Interviewer: What is the target, and where does the binder sit?

Designer: It is 2-amino-4-hydroxy-6-hydroxymethyldihydropteridine pyrophosphokinase, a folate-pathway enzyme from Gammaproteobacteria. A 66-residue, three-helix minibinder lies across a site made mostly of loops. However plausible, all the structures and binding effects here are computed, not measured.

Interviewer: The target sequence is: MNTAYIGLGANIESPAQQLLDAAAALSRLPDSEIAGCSKVYQSPPMGPQDQPDFLNACVHLRTGLTPIKLLDHLQSIEARQGRRRERRWGERCIDLDILVFNDLVMETPRLTLPHPGIGHRRFVLQPLSDLLAPHHHLAGVGELGALSARLEDAPLQVTDLSLESVLIQVVTQ

The starting binder is: GPTLAEIARDALRAYREKMRRLGLRPAYSEDMIQYNVSVYAHEHRPGADIEFYSRLHDAVLALARQ

This is the structural model for those sequences.
């Protein structure tokens, strides 16, 4: 079984429901189970500021899928949840990113691991840090606690939404 | 005032410097360029509209691919 950490983000078409639906879809992936969910955070939109705030979270997935097979499934979930490519600089129904996959370091046209945003995007690092210890070391990135201390961005606000109430009751396979 | 090309060079330089300070390697994928542009414009061009973001993104991406 492989260990993967999946970043989730949404800011339109009921973003709380988009996250819940995506988490449920992750729980149904073949040869996979949810091992944990982060808190759900609110973050300002990237780019023009005349759009709604994002909700961001991270899910810990144990999976027998390979990184590329997992990516294919994530892209299928995004498509089913209405991902539109109408705005480069705009609103998103749902984004799903592989942040970490085991200790794998790779850089290919389709996939870079660890995700390059971990070390400098608060909306990636903060949810991931709910699931990994501060002393956890990621190859090519560093220790999560040290990275968090060096970021200039303020910590994000926690929301009332919990993905754990939906997923944490998954029993042994 | 500065040309779009000058702004793009400054944005890319600022990104590289930030990554160096954090001890991280810069990435030049579409996603990373989009993020770099968003941070730079938010900090240096408050109130910029979507057209400015799009033009700056294209200019920075072109520079990074050289």
């Amino acid at each position: 079984m492989n260990t993967a950490y999946i970043g989730l983000g949404a800011n339109i078409e009921s973003p709380a429901q988009q996250l819940l639906d995506a988490a449920a879809a992750l729980s149904r992936l073949p040869d996979s189970e949810i091992a944990g969910c982060s808190k759900v955070y609110q973050s300002p939109p990237m780019g023009p500021q005349d759009q709604p705030d994002f909700l961001n979270a991270c899910v810990h997935l144990r999976t027998g899928l390979t990184p590329i097979k997992l990516l294919d499934h994530l892209q299928s979930i995004e498509a089913r949840q209405g991902r539109r490519r109408e705005r480069r600089w705009g609103e998103r129904c749902i984004d799903l990113d592989i942040l970490v996959f085991n200790d794998l370091v790779m850089e290919t046209p389709r996939l870079t691991l660890p995700h390059p945003g971990i070390g400098h995007r608060r909306f990636v690092l903060q949810p991931l840090s709910d699931l990994l210890a501060p002393h956890h070391h990621l190859a090519g990135v560093g220790e999560l606690g040290a990275l968090s201390a060096r970021l200039e961005d303020a910590p994000l606000q926690v929301t009332d939404l919990s993905l754990e109430s939906v997923l944490i009751q998954v029993v042994t396979q | 005032g500065p040309t779009l090309a000058e702004i793009a060079r400054d944005a890319l330089r600022a990104y590289r410097e930030k990554m160096r300070r954090l001890g991280l390697r810069p990435a030049y994928s579409e996603d990373m360029i989009q993020y770099n542009v968003s941070v730079y414009a938010h900090e240096h061009r408050p109130g910029a509209d979507i057209e400015f973001y799009s033009r700056l993104h294209d200019a920075v991406l072109a520079l990074a691919r050289q």

Would L22E, L24Y and M32F together make a stronger or weaker binder?

Designer: Weaker, by prediction. Originally, binder Leu22 rests against the target's His120 and Arg150, Leu24 against its Gly119 and Val141, and Met32 against its Pro116 and His120. Added charge or bulk may spoil that fit, but the variant cannot be placed reliably. The start remains the running best.

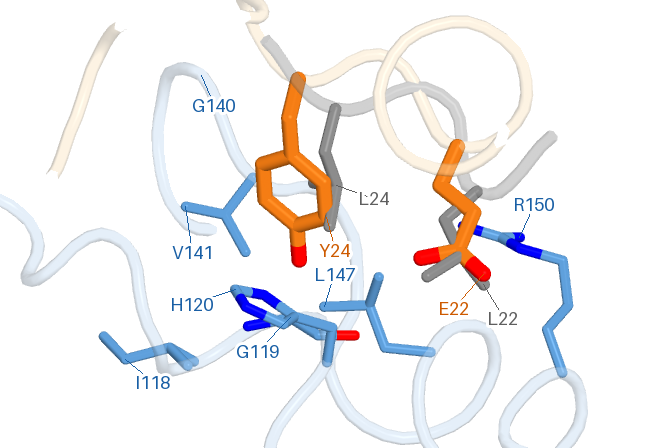
L24Y and L22E overlaid on the earlier pose near target His120, Val141 and Arg150, with old side chains gray, new ones orange and target residues blue. These views use one predicted model apiece and draw its polar contacts as dashes; a bond that most other predictions lack is treated as absent in the text.

Interviewer: Do L24I, Q34S and V37T disrupt association?

Designer: Yes, predicted association suffers, with no dependable pose. Binder Gln34 and Val37 originally lean on target Trp89, and Gln34 hydrogen-bonds to the target's Arg88 backbone. Serine may fall short and threonine offers less nonpolar surface, though the branched Ile24 could also matter.

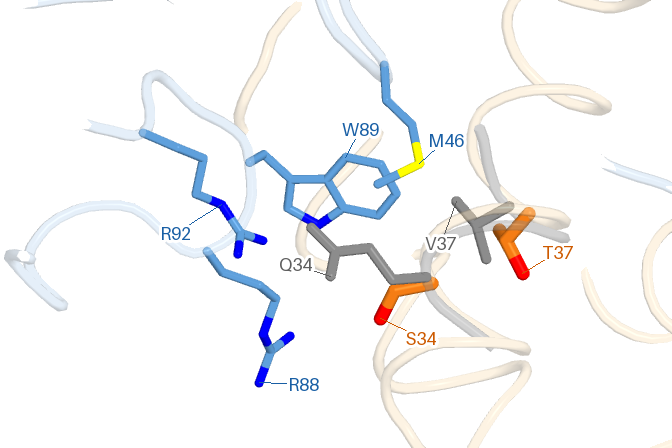
Q34S and V37T overlaid on the earlier pose near target Met46, Arg88 and Trp89.

Interviewer: Summarise the binding consequence of M32E with H42R.

Designer: Greatly enhanced binding is predicted, making this the running best. In helix 2, Glu32 keeps methionine's contact with target Pro116 and adds a hydrogen bond to its His120 and a salt bridge to its Arg121. Binder Arg42 only grazes target Gln49, where histidine packed. An acid suiting this basic patch is the likelier explanation, though neither mutation is tested alone.

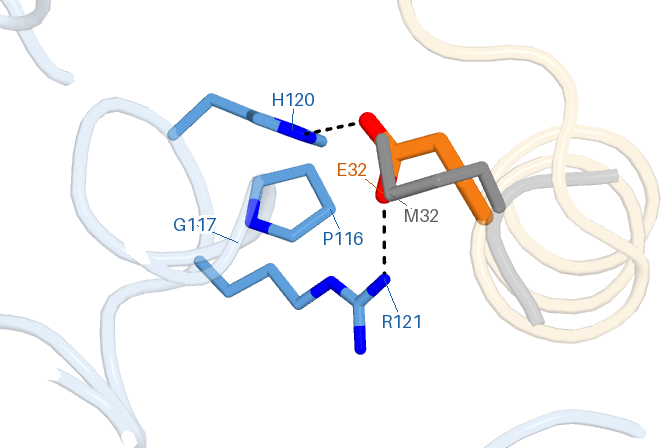
M32E beside target Pro116, His120 and Arg121.

Interviewer: Is D31A with Q34F affinity-enhancing, affinity-reducing or neutral?

Designer: Sharply affinity-reducing, as modelled. Binder Ala31 loses the salt bridge to target Arg121. Binder Phe34 lies against target Met46 and Trp89 but cannot form glutamine's hydrogen bond to the Arg88 backbone. Nonpolar contact apparently fails to repay those polar losses.

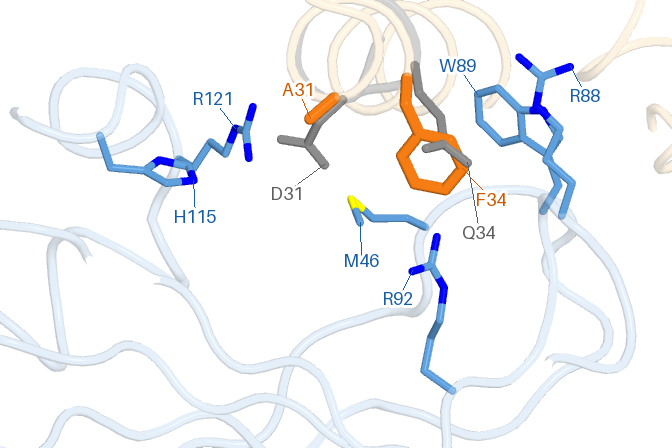
Q34F and D31A near target Arg88, Trp89 and Arg121.

Interviewer: Would L24F, Y35W and H57L strengthen or weaken binding?

Designer: They are predicted to weaken it greatly. Binder Phe24 gains target Leu147, but both it and Trp35 lose target His120. Binder Leu57 keeps histidine's packing without its hydrogen bond to target Arg88, and Leu22 loses its backbone bond to target Arg150. No single mutation can be blamed.

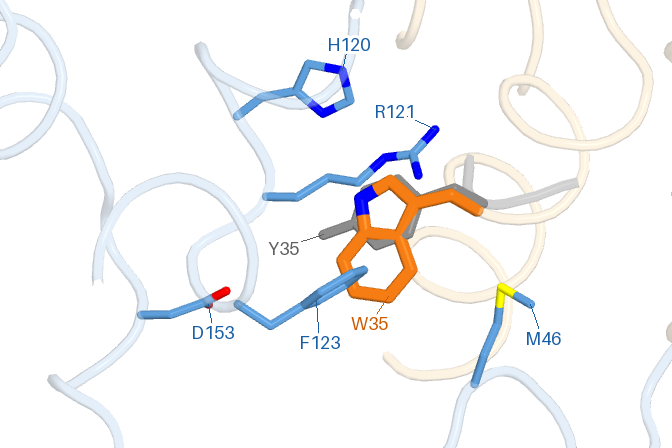
Y35W among target Met46, His120, Arg121 and Phe123.

Interviewer: Is association disrupted by L22K, E32D and Y35W?

Designer: Yes, severely in the prediction, which yields no trustworthy pose. Binder Lys22 would bring positive charge where leucine meets target Arg150, and the shorter Asp32 might miss target His120. Both explanations are inferences from the old contacts.

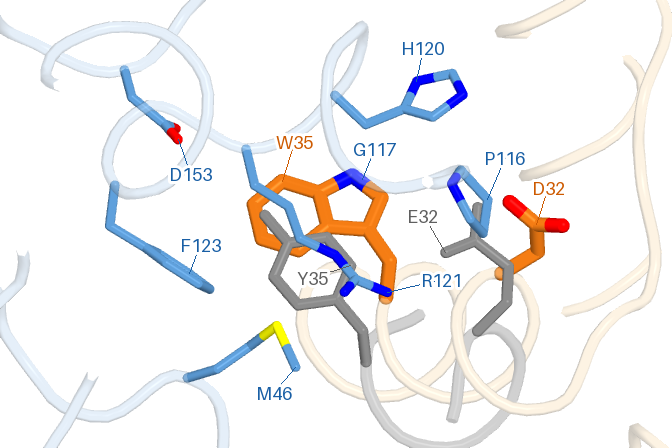
Y35W and E32D overlaid on the earlier pose near target His120, Arg121 and Phe123.

Interviewer: Sum up what K18R, L24F and V39F do to binding.

Designer: Computed binding improves, and all three join the running best. Binder Lys18 hardly reached target His120, whereas Arg18 hydrogen-bonds to that residue's backbone and pairs with target Glu152. In the binder's loop, Phe24 trades target His120 for nonpolar Leu147. Binder Phe39, unlike valine, reaches Glu152, which also gains a salt bridge from binder Arg21. The longer side chains plausibly extend the interface together.

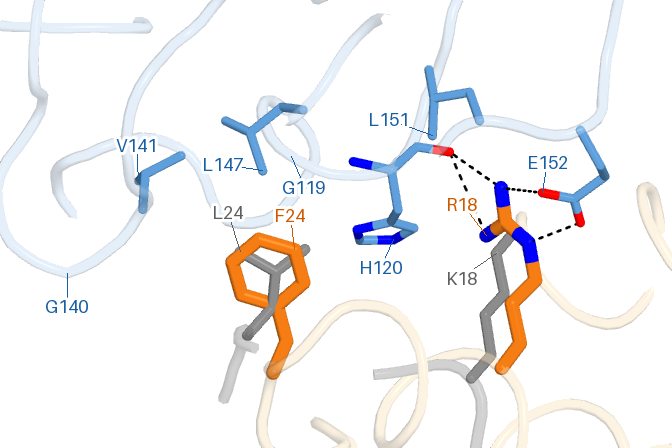
L24F and K18R near target His120, Val141, Leu147 and Glu152.

Interviewer: How would you classify the affinity effect of Y35W with N36W?

Designer: Affinity-enhancing, by prediction, so this becomes the running best. Binder Trp35 gives up tyrosine's hydrogen bond to the target's His120 backbone, but spans its Met46, His120, Arg121 and Phe123. Binder Arg18 gains a salt bridge to target Asp153. Position 36 has no lasting contact before or after. The broad ring at 35 may suit this setting, but it also appears in two earlier losing variants, and Trp36 could contribute indirectly.

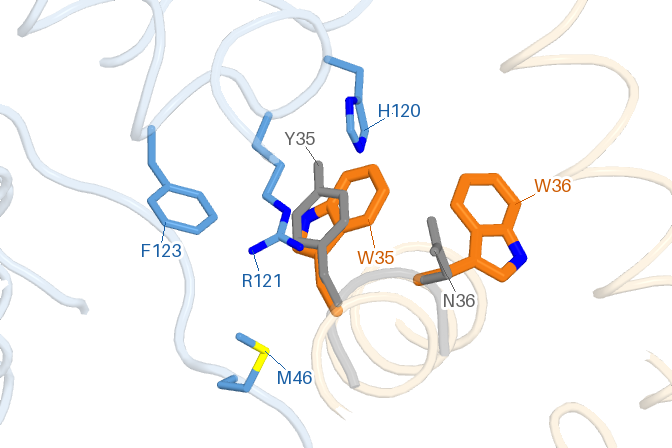
Y35W and N36W with target Met46, His120, Arg121 and Phe123.

Interviewer: With M19Y and F39Y, is the binder stronger or weaker?

Designer: Much weaker, as computed. Binder Tyr19 still meets target His120, Tyr39 still meets target Asp153, and each adds a hydrogen bond. Binder Phe24 slips off His120, but the contacts do not explain so large a drop.

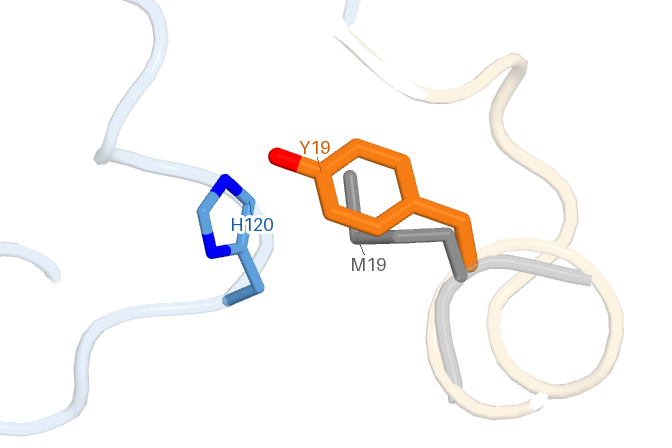
M19Y beside target His120.

Interviewer: Do G1M, S29D and R55E disrupt association?

Designer: No, predicted association is about the same, and the running best stands. These binder positions, in loops and helix 3, have no persistent target contact with either side chain.

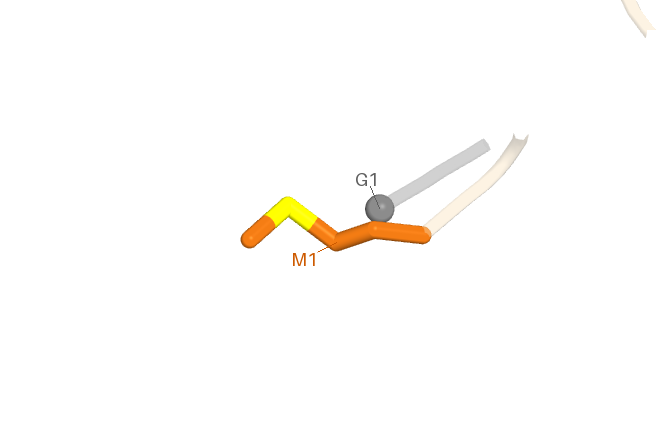
G1M, with no target residue close enough to draw.

Interviewer: What is the binding consequence of A41L, F52L and R55E?

Designer: Essentially unaltered binding is expected, so none is kept. Old and new side chains alike, on binder helices 2 and 3, stay out of the interface, which probably explains the tolerance.

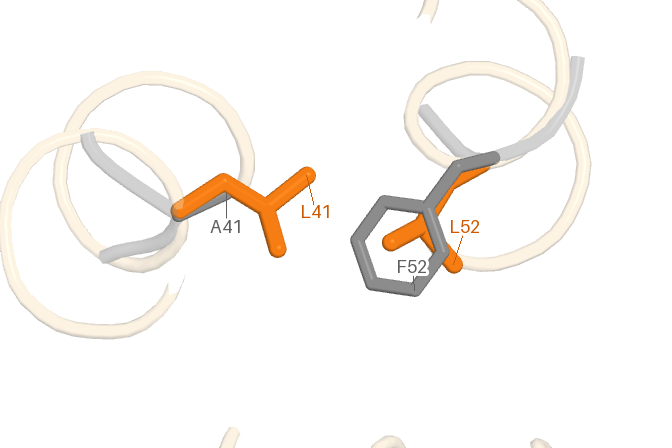
A41L and F52L, with no target residue near enough to show.

Interviewer: Classify L22I, R42M and D49V by their effect on affinity.

Designer: Strongly affinity-reducing in the model, with no reliable placement. Binder Leu22 nestles among target His120, Arg150 and Leu151, where isoleucine's branching may fit poorly. But binder Arg42, now resting on target Pro44 and Gln49, also changes, as does Asp49, which skims target Pro48. The cause stays uncertain.

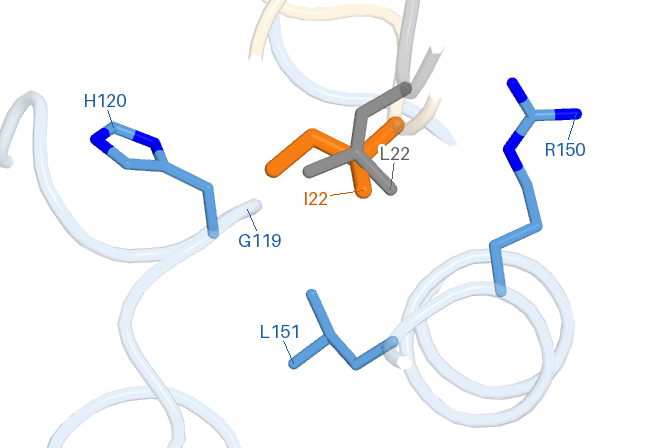
L22I overlaid on the earlier pose near target His120, Arg150 and Leu151.

Interviewer: Would I50A with R55E bind more strongly or more weakly?

Designer: Neither; predicted binding is comparable, and the running best stays. Binder Ile50 covers target Pro48, Arg87 and Trp89, while alanine merely brushes that patch. Position 55 remains out of contact. Isoleucine's packing therefore seems dispensable.

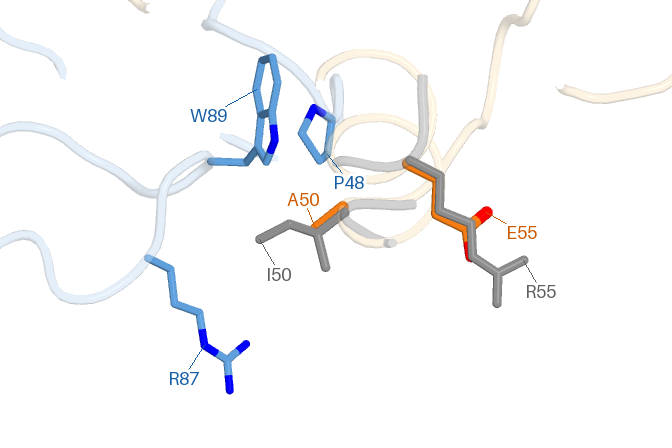
I50A and R55E with target Pro48, Arg87 and Trp89.

Interviewer: Does I50A with H57L disrupt association?

Designer: No, modelled association is largely unaffected, and neither is kept. Binder Ala50 again sheds packing. Binder Leu57 stays against target Arg88 and Trp89 but loses histidine's hydrogen bond. A new salt bridge from binder Glu30 to Arg88 may compensate.

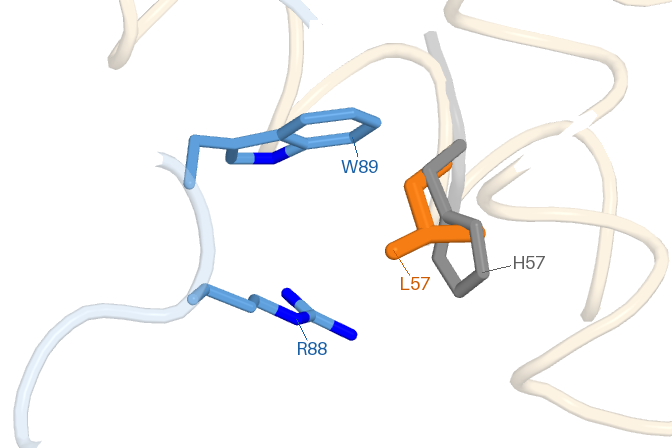
H57L beside target Arg88 and Trp89.

Interviewer: Summarise the effect of R21E, L22R and D49K.

Designer: Greatly reduced binding is predicted, without a credible pose. Binder Glu21 would face target Glu152, formerly arginine's salt-bridge partner, and Arg22 would replace leucine beside target Arg150. Like-charge repulsion is a reasonable guess, with the role of binder Lys49 unresolved.

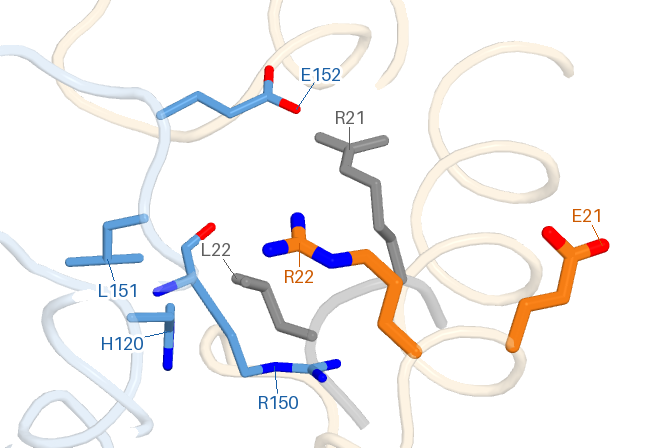
L22R and R21E overlaid on the earlier pose near target His120, Arg150 and Glu152.

Interviewer: Is E32D with R42E affinity-enhancing, affinity-reducing or neutral?

Designer: Markedly affinity-reducing, by prediction. Binder Asp32 keeps the salt bridge to target Arg121 but loses glutamate's hydrogen bond and packing with His120, suggesting that reach matters alongside charge. Binder Glu42 keeps target Pro44 but loses Gln49, so either mutation could be responsible.

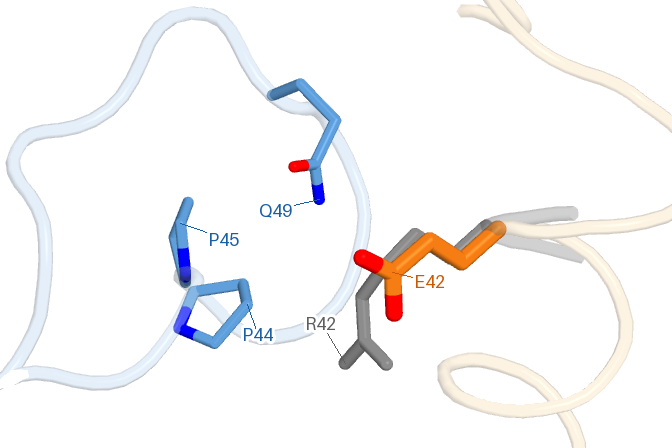
R42E near target Pro44, Pro45 and Gln49.

Interviewer: Which design is best overall?

Designer: The one carrying K18R, L24F, M32E, Y35W, N36W, V39F and H42R. It has a confidently modelled interface and is predicted to bind far better than the start.

Its sequence is: GPTLAEIARDALRAYRERMRRLGFRPAYSEDEIQWWVSFYAREHRPGADIEFYSRLHDAVLALARQ

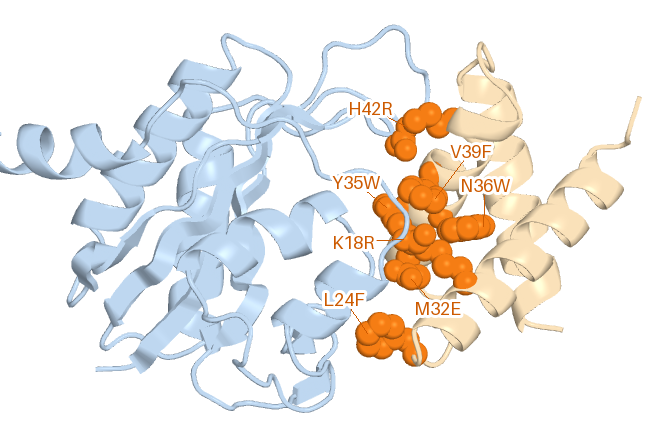
The whole final complex, with the target pale blue, the binder pale orange and side chains that differ from the start as orange spheres.

Interviewer: What does this target want from a binder?

Designer: The predictions favor matched charges with enough reach: binder Asp31 and Glu32 at target Arg121, with Glu32 also bonding to His120, and binder Arg18 and Arg21 at target Asp153 and Glu152. They favor nonpolar packing around target His120 from binder Met19, Leu22, Phe24 and Trp35, although those aromatic residues succeed only in some combinations. Near target Arg88 and Trp89, they favor a long hydrogen-bonding side chain like binder Gln34, while positions 50 and 57 are more forgiving.

Because mutations come in groups, the cautions are tentative: on the binder, avoid charge or beta-branching at 22, acids at 21 and 42, losing the acid at 31, shortening it at 32, and paired tyrosines at 19 and 39.